Mutating a nanobody against BAF

The target was BAF nuclear assembly factor 1, a small DNA-binding protein of bilaterian animals. Its site was a largely hydrophobic stretch of helix, bordered by loops and the end of the chain.

Target sequence: MCCARNSTACTALTLSNQAKYFTGVVVFDSKETMSSTSQKHKDFVAEPMGEKPVMALAGIGEVLGKRLEDKGFDKAYVVLGQFLVLKKDEELFRDWLKDTCGANVKQQGDCYGCLKEWCDAFL

Starting nanobody sequence: QWQLVESGGGLVQAGGSLRLSCTASGFTFSGAILGWYRQTAGNEREWVAFILPNGITEYADSVKGRFTISRDNAKNTVYLQMNSLKPEDTAVYYCAALPLGPEDYRGGGGFYWGQGTPVTVSS

Predicted complex (target, then binder):
Amino acid sequence: MCCARNSTACTALTLSNQAKYFTGVVVFDSKETMSSTSQKHKDFVAEPMGEKPVMALAGIGEVLGKRLEDKGFDKAYVVLGQFLVLKKDEELFRDWLKDTCGANVKQQGDCYGCLKEWCDAFL
Amino acid sequence: QWQLVESGGGLVQAGGSLRLSCTASGFTFSGAILGWYRQTAGNEREWVAFILPNGITEYADSVKGRFTISRDNAKNTVYLQMNSLKPEDTAVYYCAALPLGPEDYRGGGGFYWGQGTPVTVSS
């Protein structure tokens, strides 16, 4: 949270003591400003996705994961396939996710950001 | 290391058919997203079709109902059956692969691309 562009302080990690590893993201124009990157996000983008289940995607919990699985999107790579079909377009992908599994605005952003960062690292 | 070798392109009259093949090596074929793109002079490559590791297929609107993508994992080969060809299908067709497993990561990312096979559809 603390390393935003205008922040003068970095918050201690573990509350004990690694203040400088509190990481904020400065974004130029998006509601993704100040997003805290979840551990789920970090884990997903750390390696090629392989056969990971759809729930491995940030923003996709048990409820959304079940809905996606029921429609044939049981692996993260199936959602990646759809993301690529949509040419990685943020608005089209968010709308598709909402229409397909009922993701709310936060869940849409988390999943989009996770896939975008994964693609930036591995594509 | 890895290879993608296309074949089957050529000259065909409008309304005709061609079958493109792409044989792959050097990565885990069964775990990869495979696809076909095409390119005309002076334009960006255009997506044509994808087939996912689980067999799900997707097509660009311009080719739906006329083209069929398929894969044979035993032969490490992806195919594009092109029927009812039109002059606007004239392009260089490229095989594309996106390996998804950690053992296939090469750093730097991106689709793997074949050399392309030209297809000319005459009126």

Residues are numbered sequentially along each chain, not by an antibody scheme. Every structure and every effect on binding here was computed, so take them as plausible predictions rather than measurements.

At the start, the binder's CDR2 gathered around target Tyr77, Val78, Leu84 and Val85, with framework Trp47 also against Val85. CDR1 met target Leu80, while CDR3 reached target Pro48, Gly50, Tyr77, Leu84 and the terminal Phe122 and Leu123. Each variant was made from the best design so far, which I will call the working design, and compared with it.

1. The G110V variant was predicted to lose affinity for the target. Gly110, in the binder's CDR3, had formed a backbone-to-backbone hydrogen bond with target Leu123. Valine gave up that bond and leaned against target Phe122 instead, apparently a poor exchange. The starting sequence remained the working design.

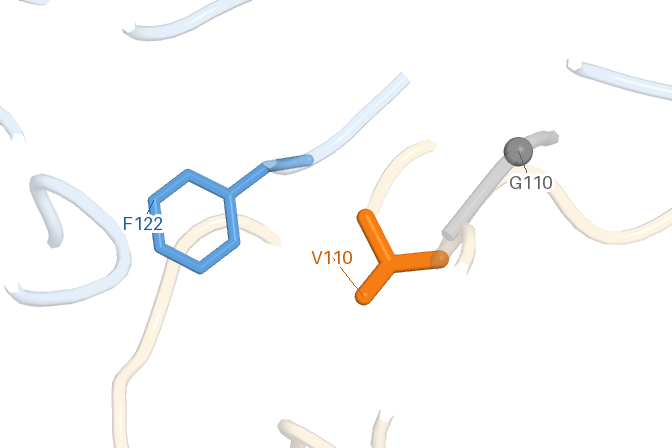
G110V near target Phe122, with the old binder laid onto the new pose, the old residue in gray, the new in orange and the target in blue. In every panel, a dashed line is a polar contact in that particular model; the text follows the consensus of the predictions, so the two can differ.

2. Seemingly, the G110Q variant's modelled affinity was lower than that of the working design. Glutamine did make a backbone hydrogen bond, but to target Phe122 instead of Leu123. Since a hydrophobic and a polar replacement both lost the original bond, I infer that glycine's flexibility helped the loop meet the target's last residue. Gly110 stayed.

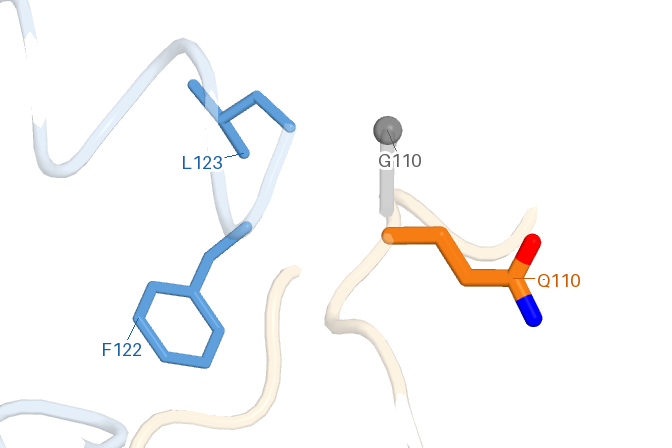
G110Q beside target Phe122 and Leu123.

3. With L98Y+Y105M in place, the binder was predicted to fall far short of the working design. In CDR3, Leu98 had rested on target Leu123, and Tyr105 on target Pro48 and Phe122. The variant could not be placed reliably on the target, so it offered no new contacts to interpret and no way to divide the blame. Neither mutation was kept.

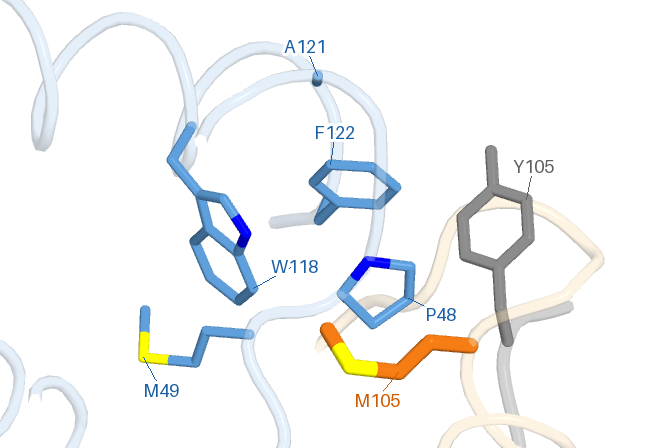
Y105M laid onto the earlier pose, among target Pro48, Met49, Trp118, Ala121 and Phe122.

4. Under I33L, computed affinity held about steady. Ile33 in CDR1 had sat against target Leu80, whereas leucine only grazed target Gly81 and Leu84. Moving the branch point of this hydrophobic side chain seemed to matter little, and the working design kept its isoleucine.

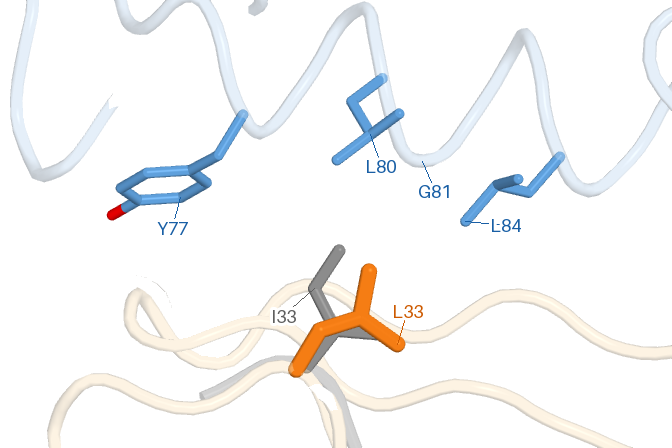
I33L with target Tyr77, Leu80, Gly81 and Leu84.

5. If P53I+G108Y were made, the prediction went, binding would probably be severely compromised. Pro53 in CDR2 had lain against target Tyr77, and Gly108 in CDR3 had just brushed target Leu123. No dependable binding arrangement emerged afterward. Replacing either proline or glycine can reshape a loop, so either might have been responsible, and both mutations were dropped.

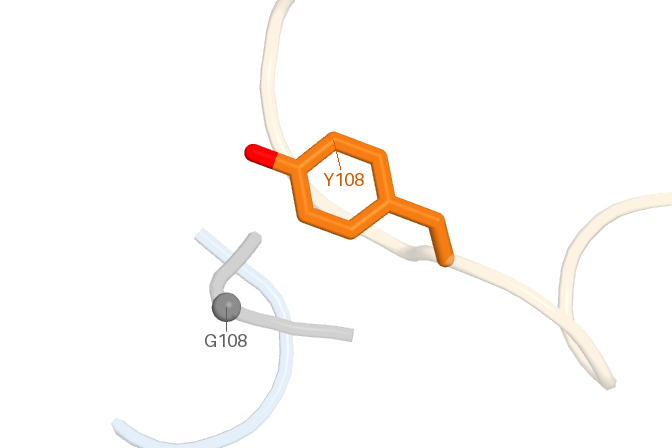
G108Y laid onto the earlier pose, with no target residue near enough to draw.

6. F50L+N54Y yielded a much looser predicted binder. Both positions lay in CDR2, where Phe50 had covered target Leu84 and Val85, and Asn54 had nestled against target Tyr77 and made a backbone hydrogen bond to it. The pair shrank a hydrophobic side chain and enlarged a small polar one, leaving the binder's placement uncertain. The working design was unchanged.

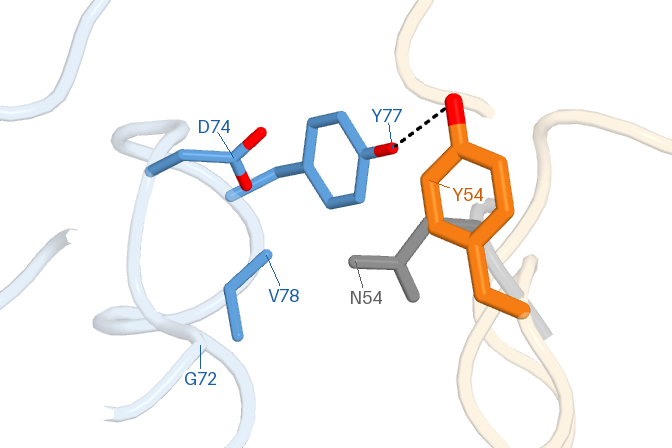
N54Y near target Gly72, Asp74, Tyr77 and Val78.

7. The N54Y variant was expected to lose a great deal of affinity. Again the contact with target Tyr77 gave way to an unreliable pose, so this mutation was damaging even with the binder's Phe50 intact. Perhaps an aromatic ring was too large for the space asparagine occupied. Asn54 stayed, and the effect of F50L alone remained unknown.

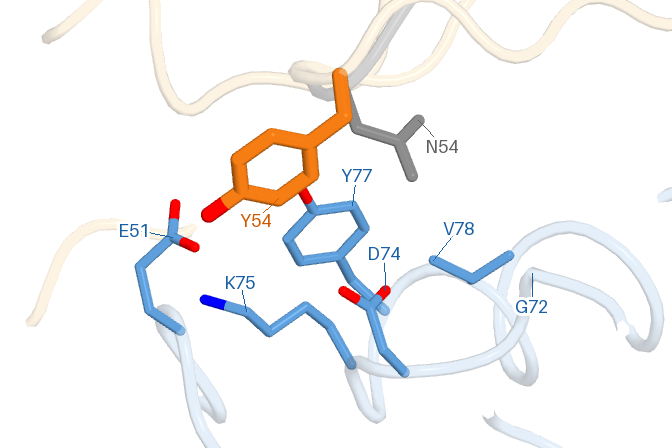
N54Y laid onto the earlier pose, near target Glu51, Asp74, Lys75 and Tyr77.

8. The L52F+Y105S variant's modelled affinity was far higher than that of the working design. In CDR2, Phe52 kept leucine's contacts with target Tyr77 and Val78 and extended to Gly81. A glycine leaves a shallow hollow on a helix, which a flat ring could plausibly cover. The binder's Phe50 also reached target Gly81, and its Asn54 gained a hydrogen bond to target Asp74. In CDR3, Ser105 retained target Pro48 but let go of Phe122. The new contacts clustered in CDR2, although neither mutation was tested alone. Both entered the working design.

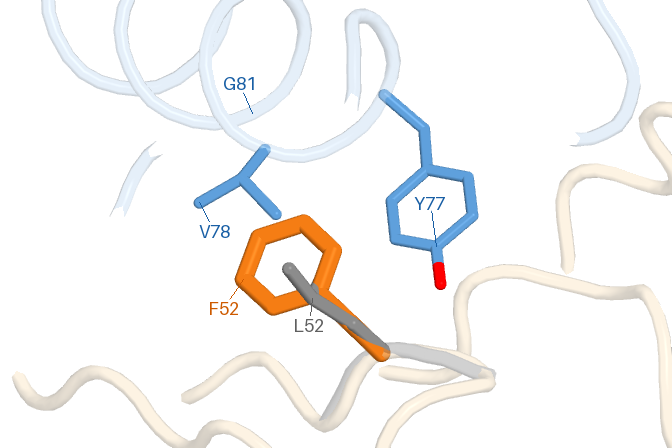
L52F with target Tyr77, Val78 and Gly81, the old binder laid onto the new pose.

9. With S105R+G108P in place, the binder was predicted to outbind the working design. In CDR3, Ser105 had touched target Pro48, and Gly108 had by now only a glancing contact with target Ala121. Neither replacement held a lasting contact, and the binder's Phe50 lost target Leu84, so the contacts did not explain the gain. Proline might have stiffened the loop, but that is conjecture. Both mutations were carried forward.

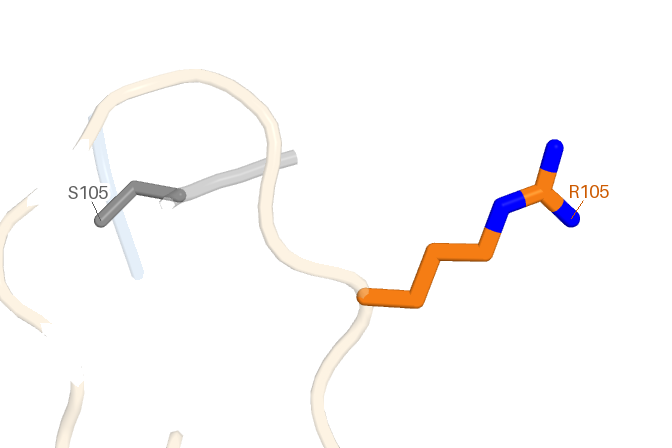
S105R, with the old binder laid onto the new pose and no target residue close enough to draw.

10. Under G101N, computed affinity went down sharply. Gly101 in CDR3 had no persistent contact with the target, yet with asparagine there the binder found no convincing position. No lost contact at this residue accounted for that; possibly the loop needed glycine's small size or backbone freedom. Gly101 was retained.

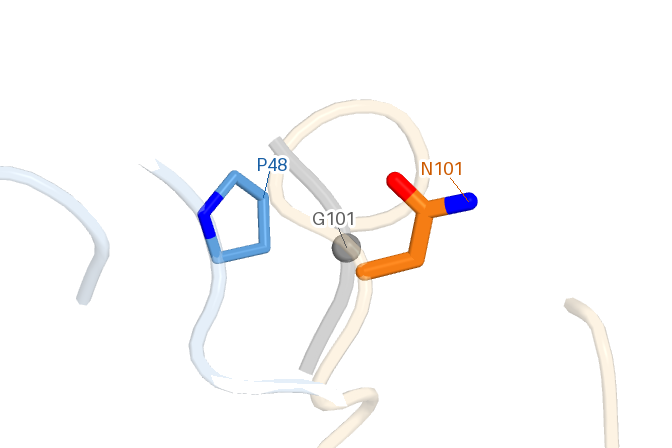
G101N laid onto the earlier pose, near target Pro48.

11. If N54W were made, binding was expected to suffer badly. The binder's Asn54 now had its hydrogen bond to target Asp74 as well as its hold on target Tyr77, and tryptophan left no trustworthy complex. As with tyrosine, a bulky ring seemed ill suited to a spot served by a compact polar amide. The mutation was discarded.

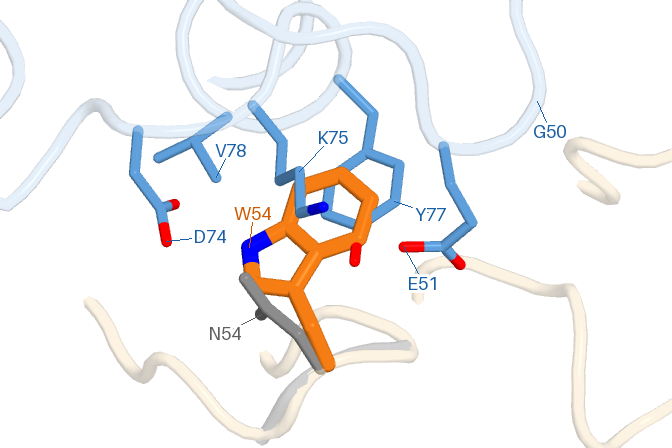
N54W laid onto the earlier pose, near target Glu51, Asp74, Tyr77 and Val78.

12. L98Y+P102L, applied to the working design, yielded a far looser binder in the prediction. Within CDR3, Leu98 had pressed against target Leu123, while Pro102 had skimmed target Pro48. The variant's pose was too doubtful to show what replaced those contacts. L98Y had now appeared in two unfavorable pairs, which raised suspicion without isolating it. Neither mutation was adopted.

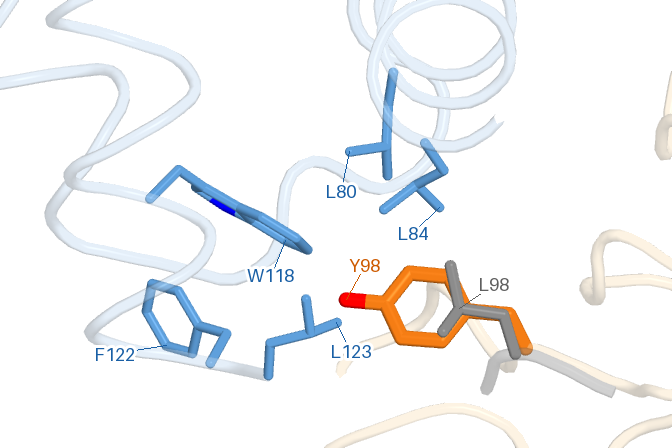
L98Y among target Leu80, Leu84, Trp118, Phe122 and Leu123.

13. The E58V variant was predicted to keep roughly the affinity of the working design. Glu58 in CDR2 had started against target Val85 but by this stage only brushed target Phe73, and valine made no consistent contact. The negative charge apparently contributed little here. The working design kept Glu58.

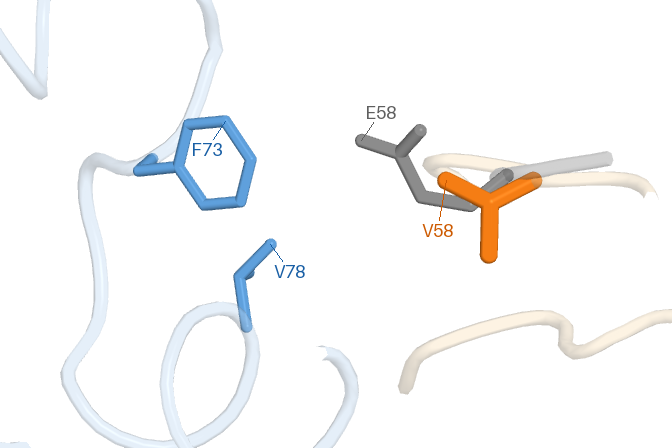
E58V with target Phe73 and Val78.

14. The P53M+I56Y variant's modelled affinity was far lower than that of the working design. In CDR2, Met53 still met target Tyr77, as proline had. Tyr56 kept isoleucine's contact with target Gly72 but lost Val78, and the binder shifted on the target. Losing proline's rigidity or adding tyrosine's bulk could have disturbed the loop's fit, and the pair was set aside.

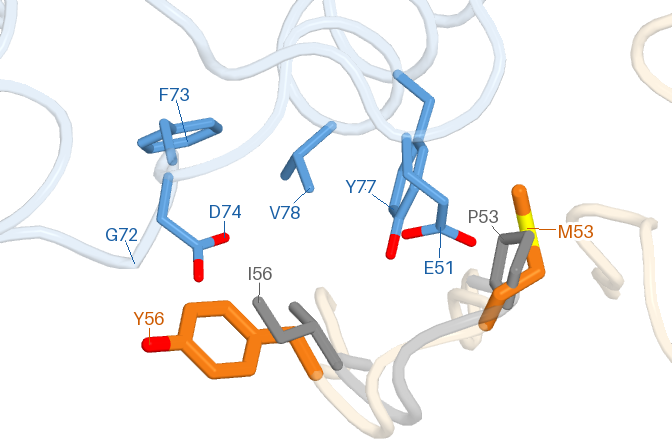
P53M+I56Y near target Gly72, Phe73, Asp74, Tyr77 and Val78.

15. With L98Y alone in place, the binder was predicted to underperform the working design by a wide margin. Tyr98 kept target Leu123 and added target Leu84, while the binder's Arg105 picked up target Pro48. However, the binder's Phe111 lost its own contact with target Leu84. I infer that the larger, more polar tyrosine displaced a better hydrophobic partner. That would fit both earlier pairs containing L98Y, without clearing their other mutations. Leu98 stayed.

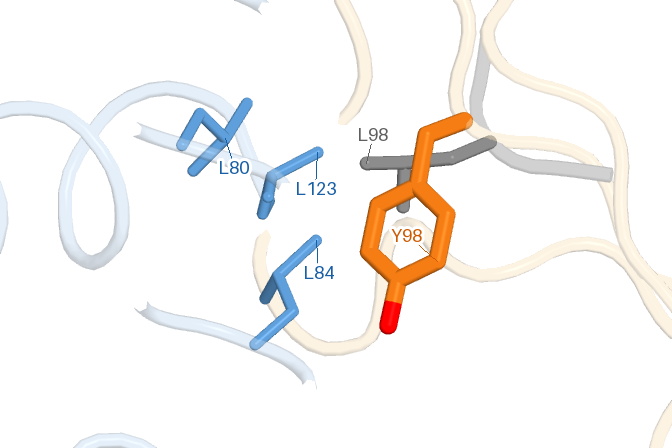
L98Y beside target Leu80, Leu84 and Leu123.

16. Under I33V+P99W, computed affinity fell steeply. Ile33 in CDR1 had been in light contact with target Tyr77 and Leu80, and Pro99 in CDR3 had no stable partner on the target. The variant had no reliable pose to inspect. The earlier tolerance of I33L made a reshaped CDR3 the more tempting explanation, but valine was never tested alone. Both mutations were left behind.

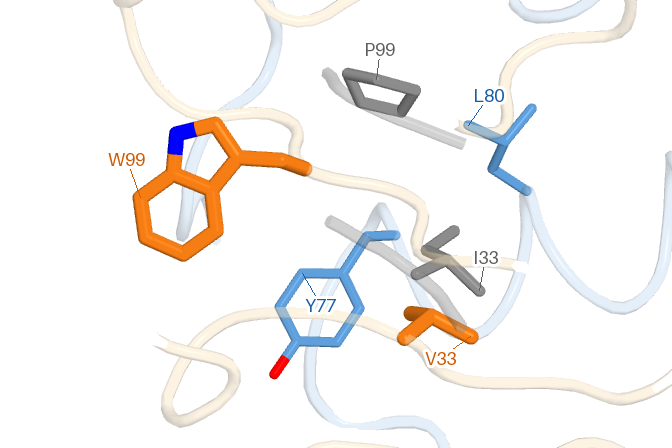
I33V+P99W with target Tyr77 and Leu80.

17. If P102R were made, the prediction indicated, binding would probably be improved. Pro102 in CDR3 had scarcely reached target Pro48, whereas arginine lay against both Pro48 and Phe122 of the target. Its long aliphatic stem and flat guanidinium group suit such ring surfaces, so the gain seemed to come from reach and packing; no salt bridge appeared for it. P102R joined the working design.

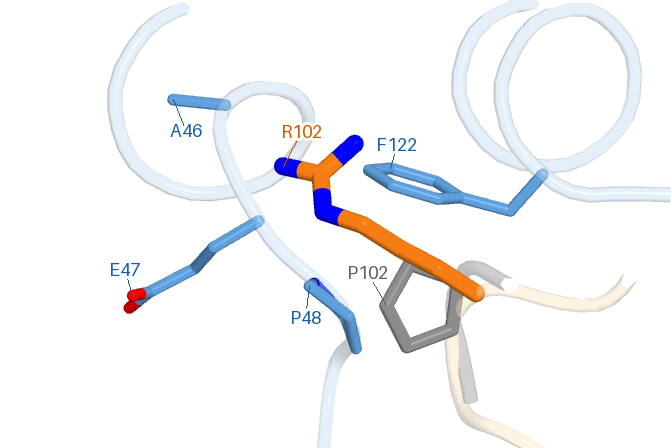
P102R with target Ala46, Glu47, Pro48 and Phe122.

The best design overall therefore carried L52F+P102R+Y105R+G108P, with position 105 having passed through serine. It was predicted to bind far better than the start, and its interface was modelled with confidence.

Final nanobody sequence: QWQLVESGGGLVQAGGSLRLSCTASGFTFSGAILGWYRQTAGNEREWVAFIFPNGITEYADSVKGRFTISRDNAKNTVYLQMNSLKPEDTAVYYCAALPLGREDRRGPGGFYWGQGTPVTVSS

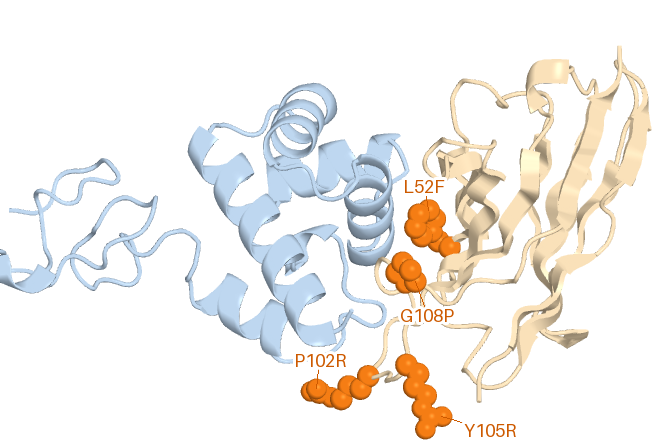
The whole final complex, with the target pale blue, the binder pale orange and the side chains that differ from the start as orange spheres.

So what did this target want from a binder? The predictions favored hydrophobic cover for the target helix from Tyr77 to Val85. The binder supplied aromatic rings at Trp47, Phe50, Phe52 and Phe111, with smaller nonpolar side chains at Pro53, Ile56 and Leu100. Beside them, the predictions preferred a compact polar residue, Asn54, hydrogen bonding to target Asp74 and Tyr77. Framework Glu44 added a salt bridge to target Lys87, though its contribution was never tested.

In CDR3, the predictions favored leucine at 98 against target Leu123 and a long arginine at 102 across target Pro48 and Phe122. The binder's Arg106 also lay against target Leu123 and hydrogen bonded to the backbone of target Phe122. Its Arg105 and Pro108 were favored as a pair, for no reason evident in the contacts, while positions 33 and 58 tolerated leucine and valine respectively.

The predictions argued against large aromatics at binder position 54, tyrosine at 98, and giving up the glycines at 101 and 110. They also suggested caution with the binder's Pro53 and Pro99, although those were only replaced alongside other mutations. Added bulk seemed useful where it extended an existing contact without unseating a neighbor.